The target is the molybdopterin synthase sulfur carrier subunit from Halobacteriales.

Target sequence: MDESDSEEATTVELRFYAPFKDAVDQKSVAFELPDDATLSDALARAVEEYPDLDGKLVAEDGELSSGVRALHNGHARAEADTRLEDGDEVSFTTPIHGG

Starting antibody Fv (H: marks heavy-chain and L: light-chain residues, numbered sequentially; target residues have no prefix): VH: QVQLVQSGAEVKKPGSSVKVSCKASGGNFNIYAIGWVRQAPGQGLEWVGSVDLLWDTINYARKFQGRVTITADKSSNIAYMELTSLRFEDTAVYYCARFGLGGGDSDRYTDEGGKEVWGQGTTVTVSS VL: QSALTQPPSASGSPGQSVTISCTGTYNDIDIFLEVSWYQQHAGKVPKLMIFEDDERASGVPDRFSGSKSGNTASLTVSGLQAEDEADYYCSSVMYISGSLVFGGGTKLTVL

Modelled complex:
Amino acid sequence: MDESDSEEATTVELRFYAPFKDAVDQKSVAFELPDDATLSDALARAVEEYPDLDGKLVAEDGELSSGVRALHNGHARAEADTRLEDGDEVSFTTPIHGG
Amino acid sequence: QVQLVQSGAEVKKPGSSVKVSCKASGGNFNIYAIGWVRQAPGQGLEWVGSVDLLWDTINYARKFQGRVTITADKSSNIAYMELTSLRFEDTAVYYCARFGLGGGDSDRYTDEGGKEVWGQGTTVTVSS
Amino acid sequence: QSALTQPPSASGSPGQSVTISCTGTYNDIDIFLEVSWYQQHAGKVPKLMIFEDDERASGVPDRFSGSKSGNTASLTVSGLQAEDEADYYCSSVMYISGSLVFGGGTKLTVL
Repeated sequence: MDESDSEEATTVELRFYAPFKDAVDQKSVAFELPDDATLSDALARAVEEYPDLDGKLVAEDGELSSGVRALHNGHARAEADTRLEDGDEVSFTTPIHGG
Repeated sequence: QVQLVQSGAEVKKPGSSVKVSCKASGGNFNIYAIGWVRQAPGQGLEWVGSVDLLWDTINYARKFQGRVTITADKSSNIAYMELTSLRFEDTAVYYCARFGLGGGDSDRYTDEGGKEVWGQGTTVTVSS
Repeated sequence: QSALTQPPSASGSPGQSVTISCTGTYNDIDIFLEVSWYQQHAGKVPKLMIFEDDERASGVPDRFSGSKSGNTASLTVSGLQAEDEADYYCSSVMYISGSLVFGGGTKLTVL
């Protein structure tokens, strides 16, 4: 049994659009993270569970790979150091743009 | 409820320019891509270009590179598409559209503007 | 050149099912992302029917369904009705270039 109580855990949902969806084989996955976790912590957990995301979603330095757009709760850009709160969603996509 | 209202029909001569506006009513553009799609008479849909207001990026279809300029003003909720050096084959209906996350109609967020929305279209006729 | 290929026409009788294909041409540099499907009646604006390969847009009947396998997406219209007679377009975004691409369109006729 871990030292922390689930009451204090932070649960975040990561949502994957193509091409990331293909590496995960589902639209979204939830992760339980420590309180005060960052997007970097969530990315590390995602790559650990879904190794095909390495290099596609996450670069070697732990940042988002070039061209990846992360959207925090549908409203704001997210970066690797963005702090996450319980119930947060982060979506990974290439936004429709100029083509 | 969000609506995109476009400027009225235009008749232009070859070699001239046209600037079409697209205004969001009942919502805004702030975190979406605004795309321009045209349709010549009896033809299919053809993408012209887009602007993404959250990441401040602009892309044009290669066919239009050098002739098209797409702009948007977040504060006024108006997007524009200007096409220069008009040719007869530029005769078409020009649509603006606000695309949702992943290119779809999503109500996953509480934002009323999560849906994909299309303008009514602007007919541009190039005639001598 | 368009990289999404659709049959130019399809037809069915009321109550039947019709499937319209949308096949992407793969290249070594770029790939297609999620596929959307649009319905367009004559003289009307396009209407989004399916997004994210298989999600129905708000207000779209259950008889419209989408799927994708490999480089081919499909739109299936079951329980075909007269009002389903329209042009149907697939679309997708190219991953690297960010280009939006439409298929050439399929004219669906209800016999």

All structures and effects on binding described here are computed, not measured.

H:L54→F is predicted to diminish binding sharply. In the parent sequence, this CDR-H2 leucine rests against R77 on a target strand. The mutant has no reliable pose, so its contacts cannot be read, but the larger ring may be hard to accommodate in this setting.

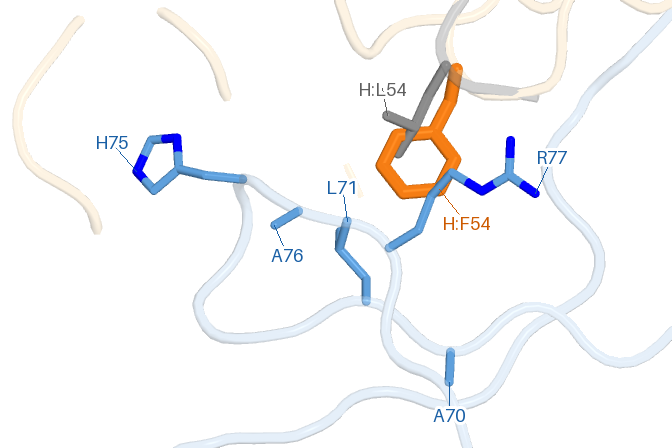
H:L54→F laid onto the parent's pose near L71, H75, A76 and R77, with the old side chain gray, the new one orange and target residues blue. Throughout, dashed lines are the polar contacts of just the one model drawn; the text counts only contacts that most of the models share.

With H:N59→K, predicted binding is essentially unchanged. The CDR-H2 asparagine only grazes H97, whereas the longer lysine lies against I96. Elsewhere, L:E52 gains a salt bridge to K21, L:E55 loses its bridge to K27, and L:E34 approaches the like-charged D22. Gains and losses appear to cancel.

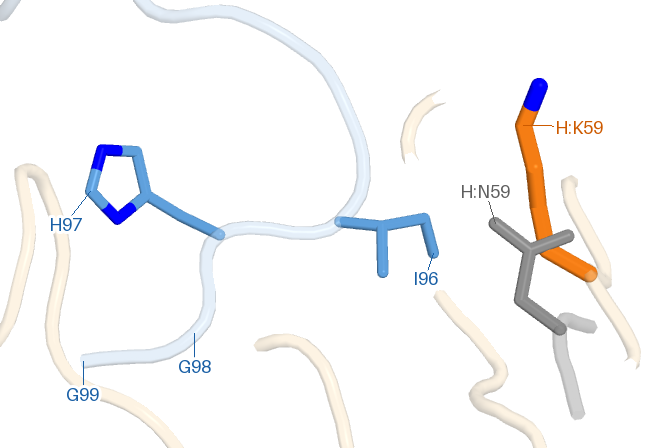
H:N59→K beside target residues I96 to G99.

L:F32→Y is predicted to boost binding. Neither ring holds a steady target contact from this CDR-L1 position. The pose shifts, and some contacts disappear, including the hydrogen bond from H:Y109 to S91, so the contacts do not explain the gain. The mutant becomes the parent sequence.

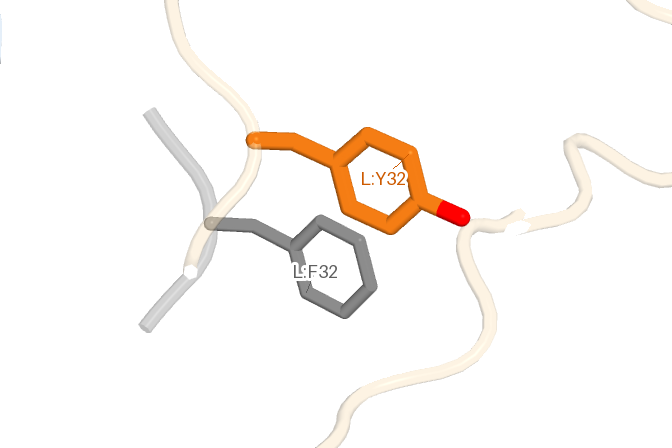
L:F32→Y, with no target residue close enough to draw.

Under H:W55→F + L:Y95→N, the modelled interface deteriorates. In CDR-H2, tryptophan covers R69, A70, L71 and R77, while phenylalanine misses L71. In CDR-L3, asparagine gives up the tyrosine's packing against P19 and T94. The pose moves, and H:L54 loses its backbone hydrogen bond to R77. Both changes shrink or remove an aromatic surface, and either could be responsible.

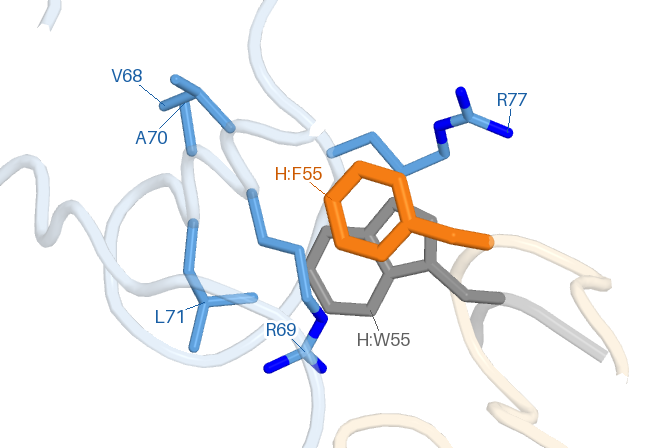
H:W55→F among target residues V68 to L71 and R77.

The mutant H:A33→S + L:V93→L is predicted to bind worse. The CDR-H1 serine adds a hydrogen bond to H97, and the CDR-L3 leucine touches H97 as well as the valine's partner, I96. However, the pose shifts, separating L:L33 from A18 and L:E34 from Y17. New contacts at the target's tail may come at the expense of this other loop. The parent sequence is kept.

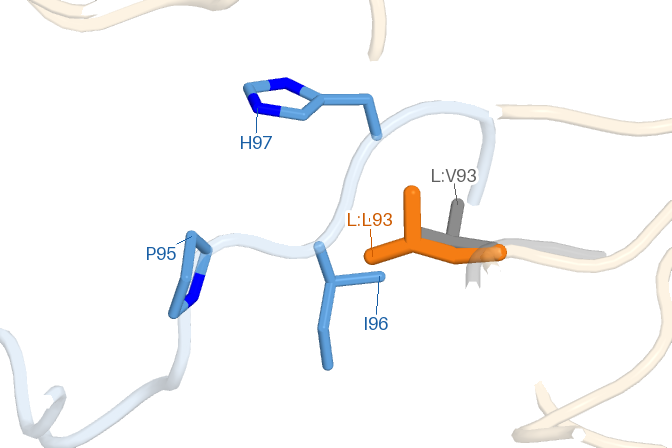
L:V93→L near P95, I96 and H97, with the old binder laid onto the new pose.

H:L54→F, now on the parent carrying L:Y32, is predicted to bind much worse. Here the leucine both packs against R77 and hydrogen-bonds to it through the backbone. Phenylalanine again leaves the complex without a dependable pose, so L:Y32 is evidently not enough to accommodate it.

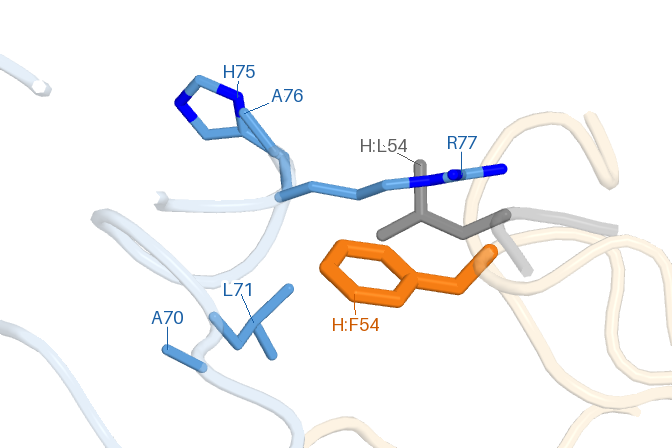
H:L54→F laid onto the parent's pose, near A70, L71 and H75 to R77.

With H:Y32→V + L:M94→G, the modelled interface improves. Neither position, in CDR-H1 and CDR-L3 respectively, contacts the target steadily before or after. The pose shifts and L:Y95 leaves T94. Smaller side chains might let the loops settle differently, but the contacts offer no explanation. Both changes are carried forward.

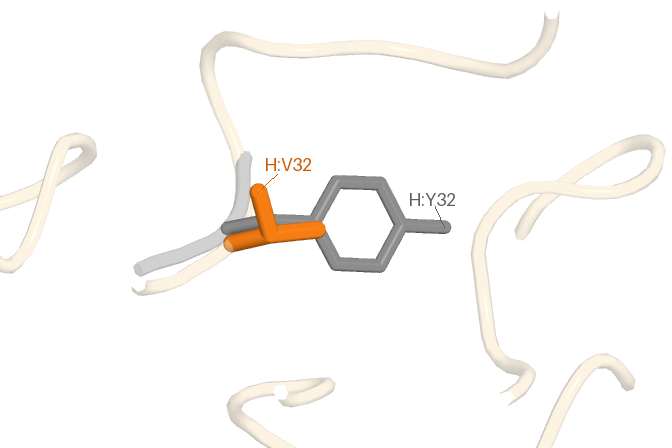
H:Y32→V, with no target residue within drawing range.

H:N59→Q makes no appreciable difference to predicted binding. In the current pose, asparagine hydrogen-bonds to the backbone of I96, H97 and G98. Glutamine loses those bonds as the pose shifts, but still packs against I96 and H97. Together with the lysine result, this suggests a tolerant position. The parent keeps asparagine.

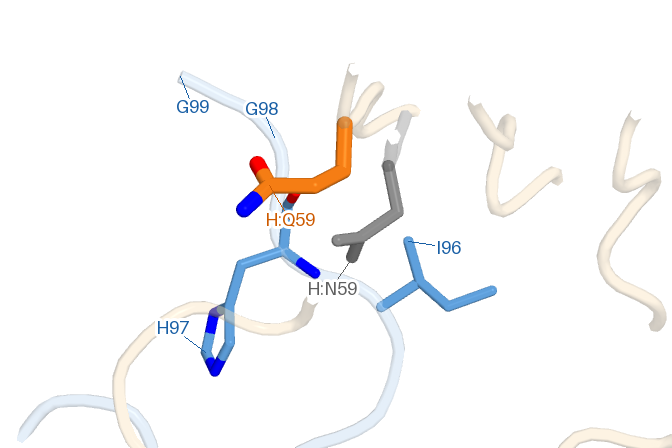
H:N59→Q alongside target residues I96 to G99.

H:D105→Y is predicted to bind better, and the mutant becomes the parent sequence. Neither residue makes a steady target contact from this CDR-H3 position. Nearby, H:Y109 gains packing on L71, while H:G102 loses a backbone hydrogen bond to Y17 and H:R108 nears the like-charged K27. Exchanging a charge for a ring may help indirectly, by reshaping the loop.

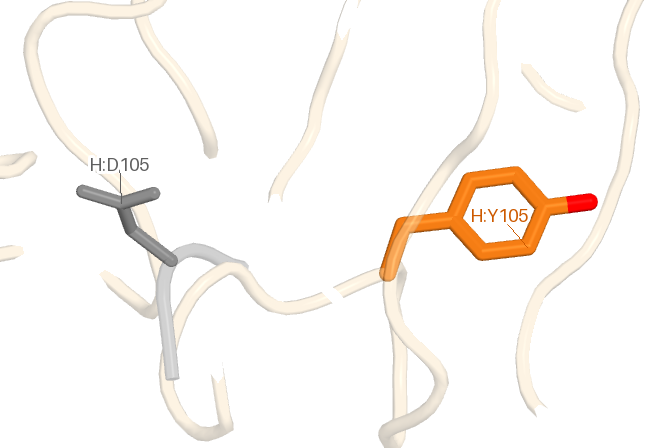
H:D105→Y, with the old binder laid onto the new pose and no target residue near enough to show.

The reversion L:G94→M leaves the modelled interface about as good as before. Glycine only brushes I96, methionine has no steady partner, and L:E52 loses a backbone hydrogen bond to K27. This hints that H:Y32→V mattered more in the earlier pair, although the background has since changed. Glycine stays.

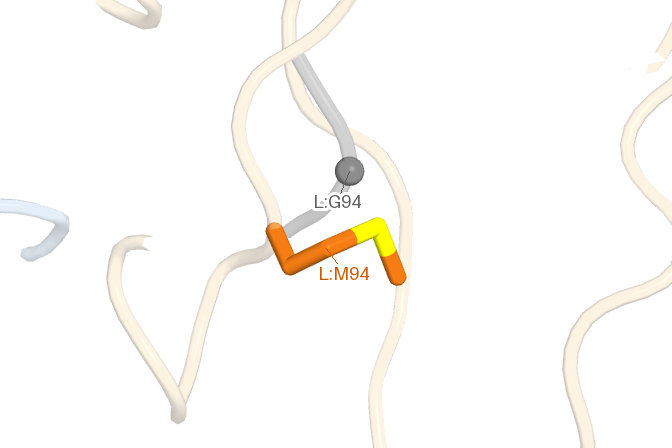
L:G94→M, with no target residue close enough to appear.

H:L54→F + L:L33→Y is predicted to boost binding. Phenylalanine keeps the leucine's packing and backbone hydrogen bond at R77 and extends across L71, H75 and A76. In CDR-L1, where leucine touched only A18, tyrosine also reaches P19, K21 and D22 in the adjoining helix and hydrogen-bonds to D22. H:L101 regains contact with L71.

Both rings cover more target surface, and the tyrosine's hydroxyl suits the acidic D22. Since H:L54→F alone was unfavorable in earlier parents, its fit here probably depends on L:Y33, on the intervening changes, or on both. The pair enters the parent sequence.

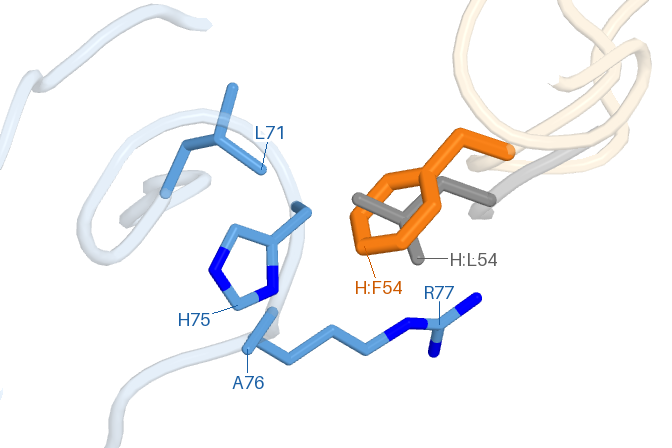
H:L54→F against target residues L71, H75, A76 and R77.

Predicted binding holds steady with H:I31→M. Both side chains lie against H75 from CDR-H1, suggesting that either hydrophobic shape serves. Isoleucine is retained.

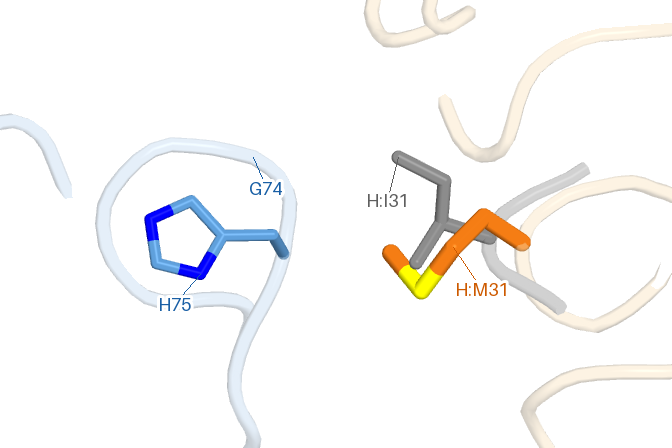
H:I31→M next to G74 and H75.

With H:R108→K, the modelled interface deteriorates severely. The CDR-H3 arginine packs against R15 despite the positive charges of R15 and K27. Lysine forms a salt bridge to E89, but loses that packing while remaining near R15, and L:E34 loses its salt bridge to K21. Arginine's flat guanidinium group can stack on another arginine, which may explain why preserving the charge is not enough.

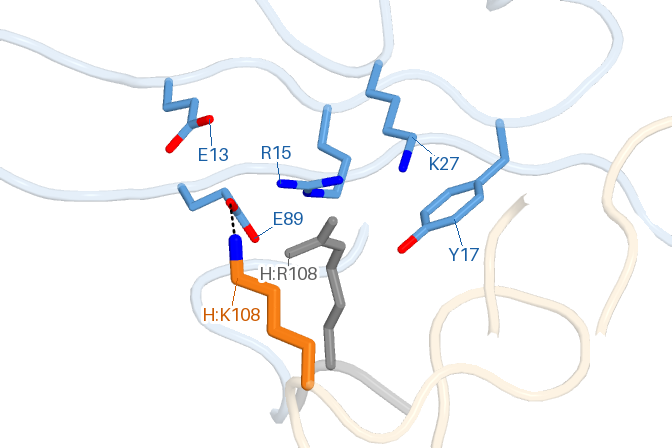
H:R108→K amid R15, Y17, K27 and E89.

L:E34→W + L:D54→E is predicted to bind far worse. In the parent, L:E34 of CDR-L1 packs against Y17 and K21, hydrogen-bonds to the A18 backbone and forms a salt bridge with K21. L:D54 of CDR-L2 pairs with K27. The mutant yields no trustworthy pose. Replacing a well-connected carboxylate with a bulky ring is the likelier cause, but the changes are not tested separately.

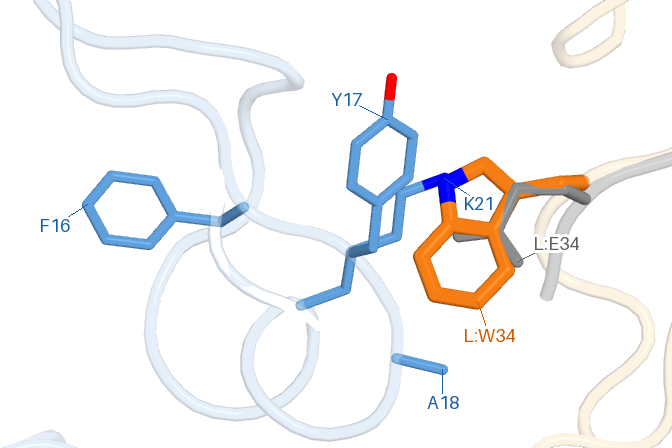
L:E34→W laid onto the parent's pose, near F16, Y17, A18 and K21.

A large drop in binding is predicted for H:T57→S + H:S106→D. The CDR-H2 serine hydrogen-bonds to R69, which threonine only skims, and position 106 in CDR-H3 makes marginal contact with Y17 either way. Elsewhere, H:I31 leaves H75 and H:Y109 leaves S91. These modest differences do not account for the size of the drop.

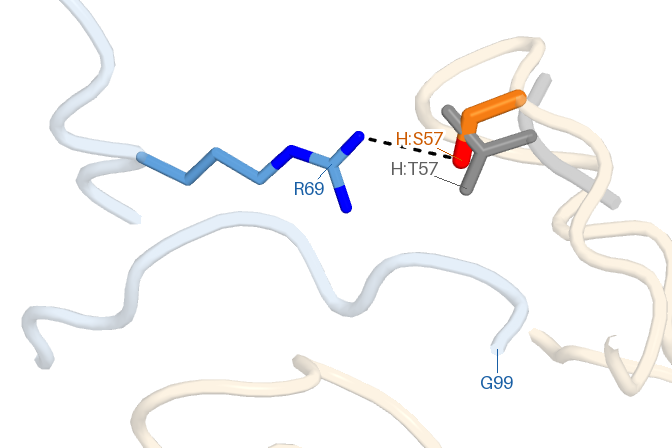
H:T57→S near R69 and G99.

L:D54→Y is predicted to diminish binding greatly. Tyrosine cannot reproduce the aspartate's salt bridge to K27, and no credible pose emerges. A negative charge seems valuable here, although the earlier pair leaves open whether glutamate could supply it.

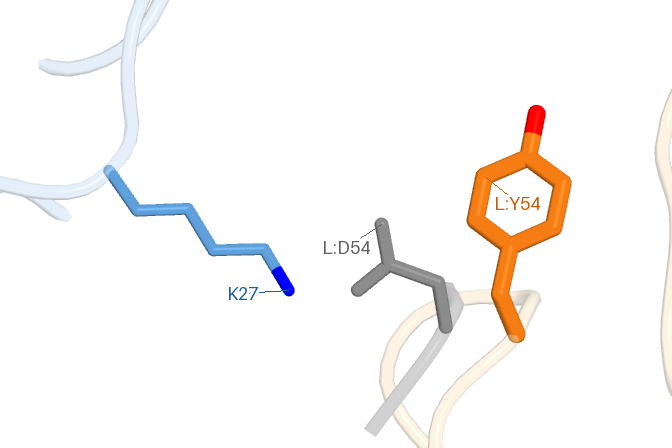
L:D54→Y beside K27.

On reverting H:Y105→D, the modelled interface deteriorates markedly, and the pose becomes uncertain. In the present parent, the tyrosine packs against I96, a hydrophobic partner poorly suited to aspartate. Tyrosine is thus favored in both directions, perhaps now through direct contact as well as loop shape.

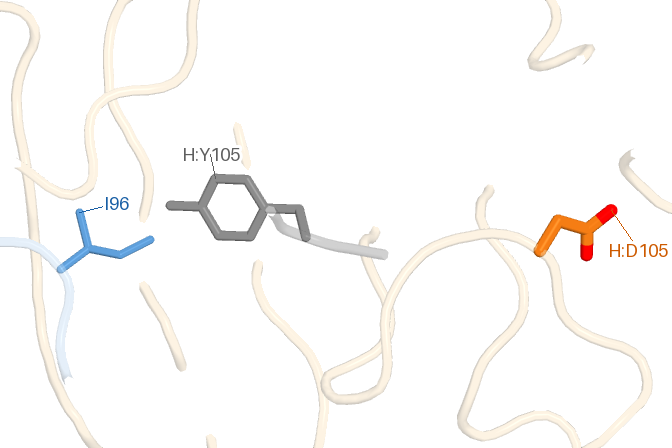
H:Y105→D laid onto the parent's pose, next to I96.

The mutant L:Y33→R + L:S99→V is predicted to bind much worse. Arginine keeps the contact with A18 and hydrogen-bonds to T94, but abandons P19, K21 and D22. The CDR-L3 valine, like the serine it replaces, only skirts the target's tail, while L:G98 gains a backbone hydrogen bond to H97. Losing the tyrosine's hold on the helix is a plausible cause, though the valine may contribute. Neither change is kept.

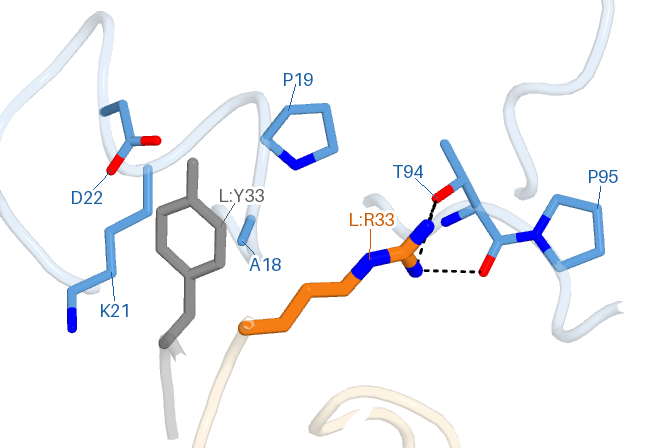
L:Y33→R among A18, P19, K21, D22, T94 and P95.

The best design carries H:Y32→V + H:L54→F + H:D105→Y + L:F32→Y + L:L33→Y + L:M94→G. It has a confidently modelled interface and is predicted to bind far better than the starting antibody.

Final sequence: VH: QVQLVQSGAEVKKPGSSVKVSCKASGGNFNIVAIGWVRQAPGQGLEWVGSVDLFWDTINYARKFQGRVTITADKSSNIAYMELTSLRFEDTAVYYCARFGLGGGYSDRYTDEGGKEVWGQGTTVTVSS VL: QSALTQPPSASGSPGQSVTISCTGTYNDIDIYYEVSWYQQHAGKVPKLMIFEDDERASGVPDRFSGSKSGNTASLTVSGLQAEDEADYYCSSVGYISGSLVFGGGTKLTVL

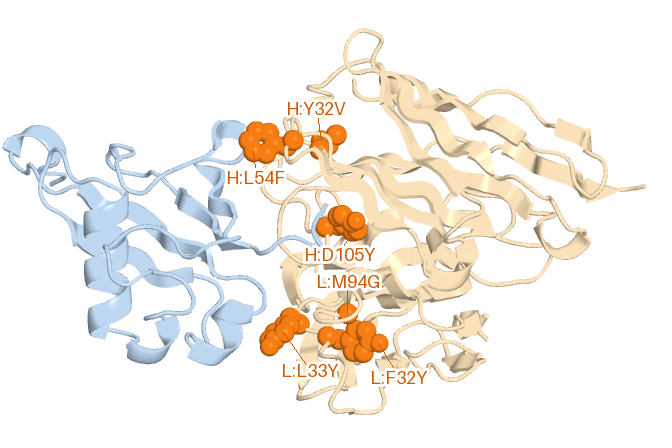
The whole final complex, with the target pale blue, the binder pale orange and side chains that differ from the start as orange spheres.

Against this target, the predictions favor broad aromatic surfaces supported by well-placed acids. H:F54 and H:W55 cover the strand residues R69 to L71 and H75 to R77, although phenylalanine at H:54 is favored only in the later background, together with L:Y33. That tyrosine spans A18, P19, K21 and D22, with L:Y95 alongside on A18 and P19. In CDR-H3, the models prefer tyrosine at H:105, near I96, and arginine at H:108, against R15. H:Y109, never varied, packs on L71 and hydrogen-bonds to E89. The target's lysines are met by carboxylates, with L:E34 at K21 and L:D54 and L:E55 at K27.

H:31, H:59 and L:94 tolerate the alternatives tried, and residues without steady contacts, such as L:Y32, can still matter. The predictions argue against lysine at H:108, aspartate at H:105, and aromatic rings in place of the light-chain acids tested. They also disfavor combinations that shrink the aromatic contacts, or that add hydrogen bonds near the target's tail while loosening the hold on Y17 to D22.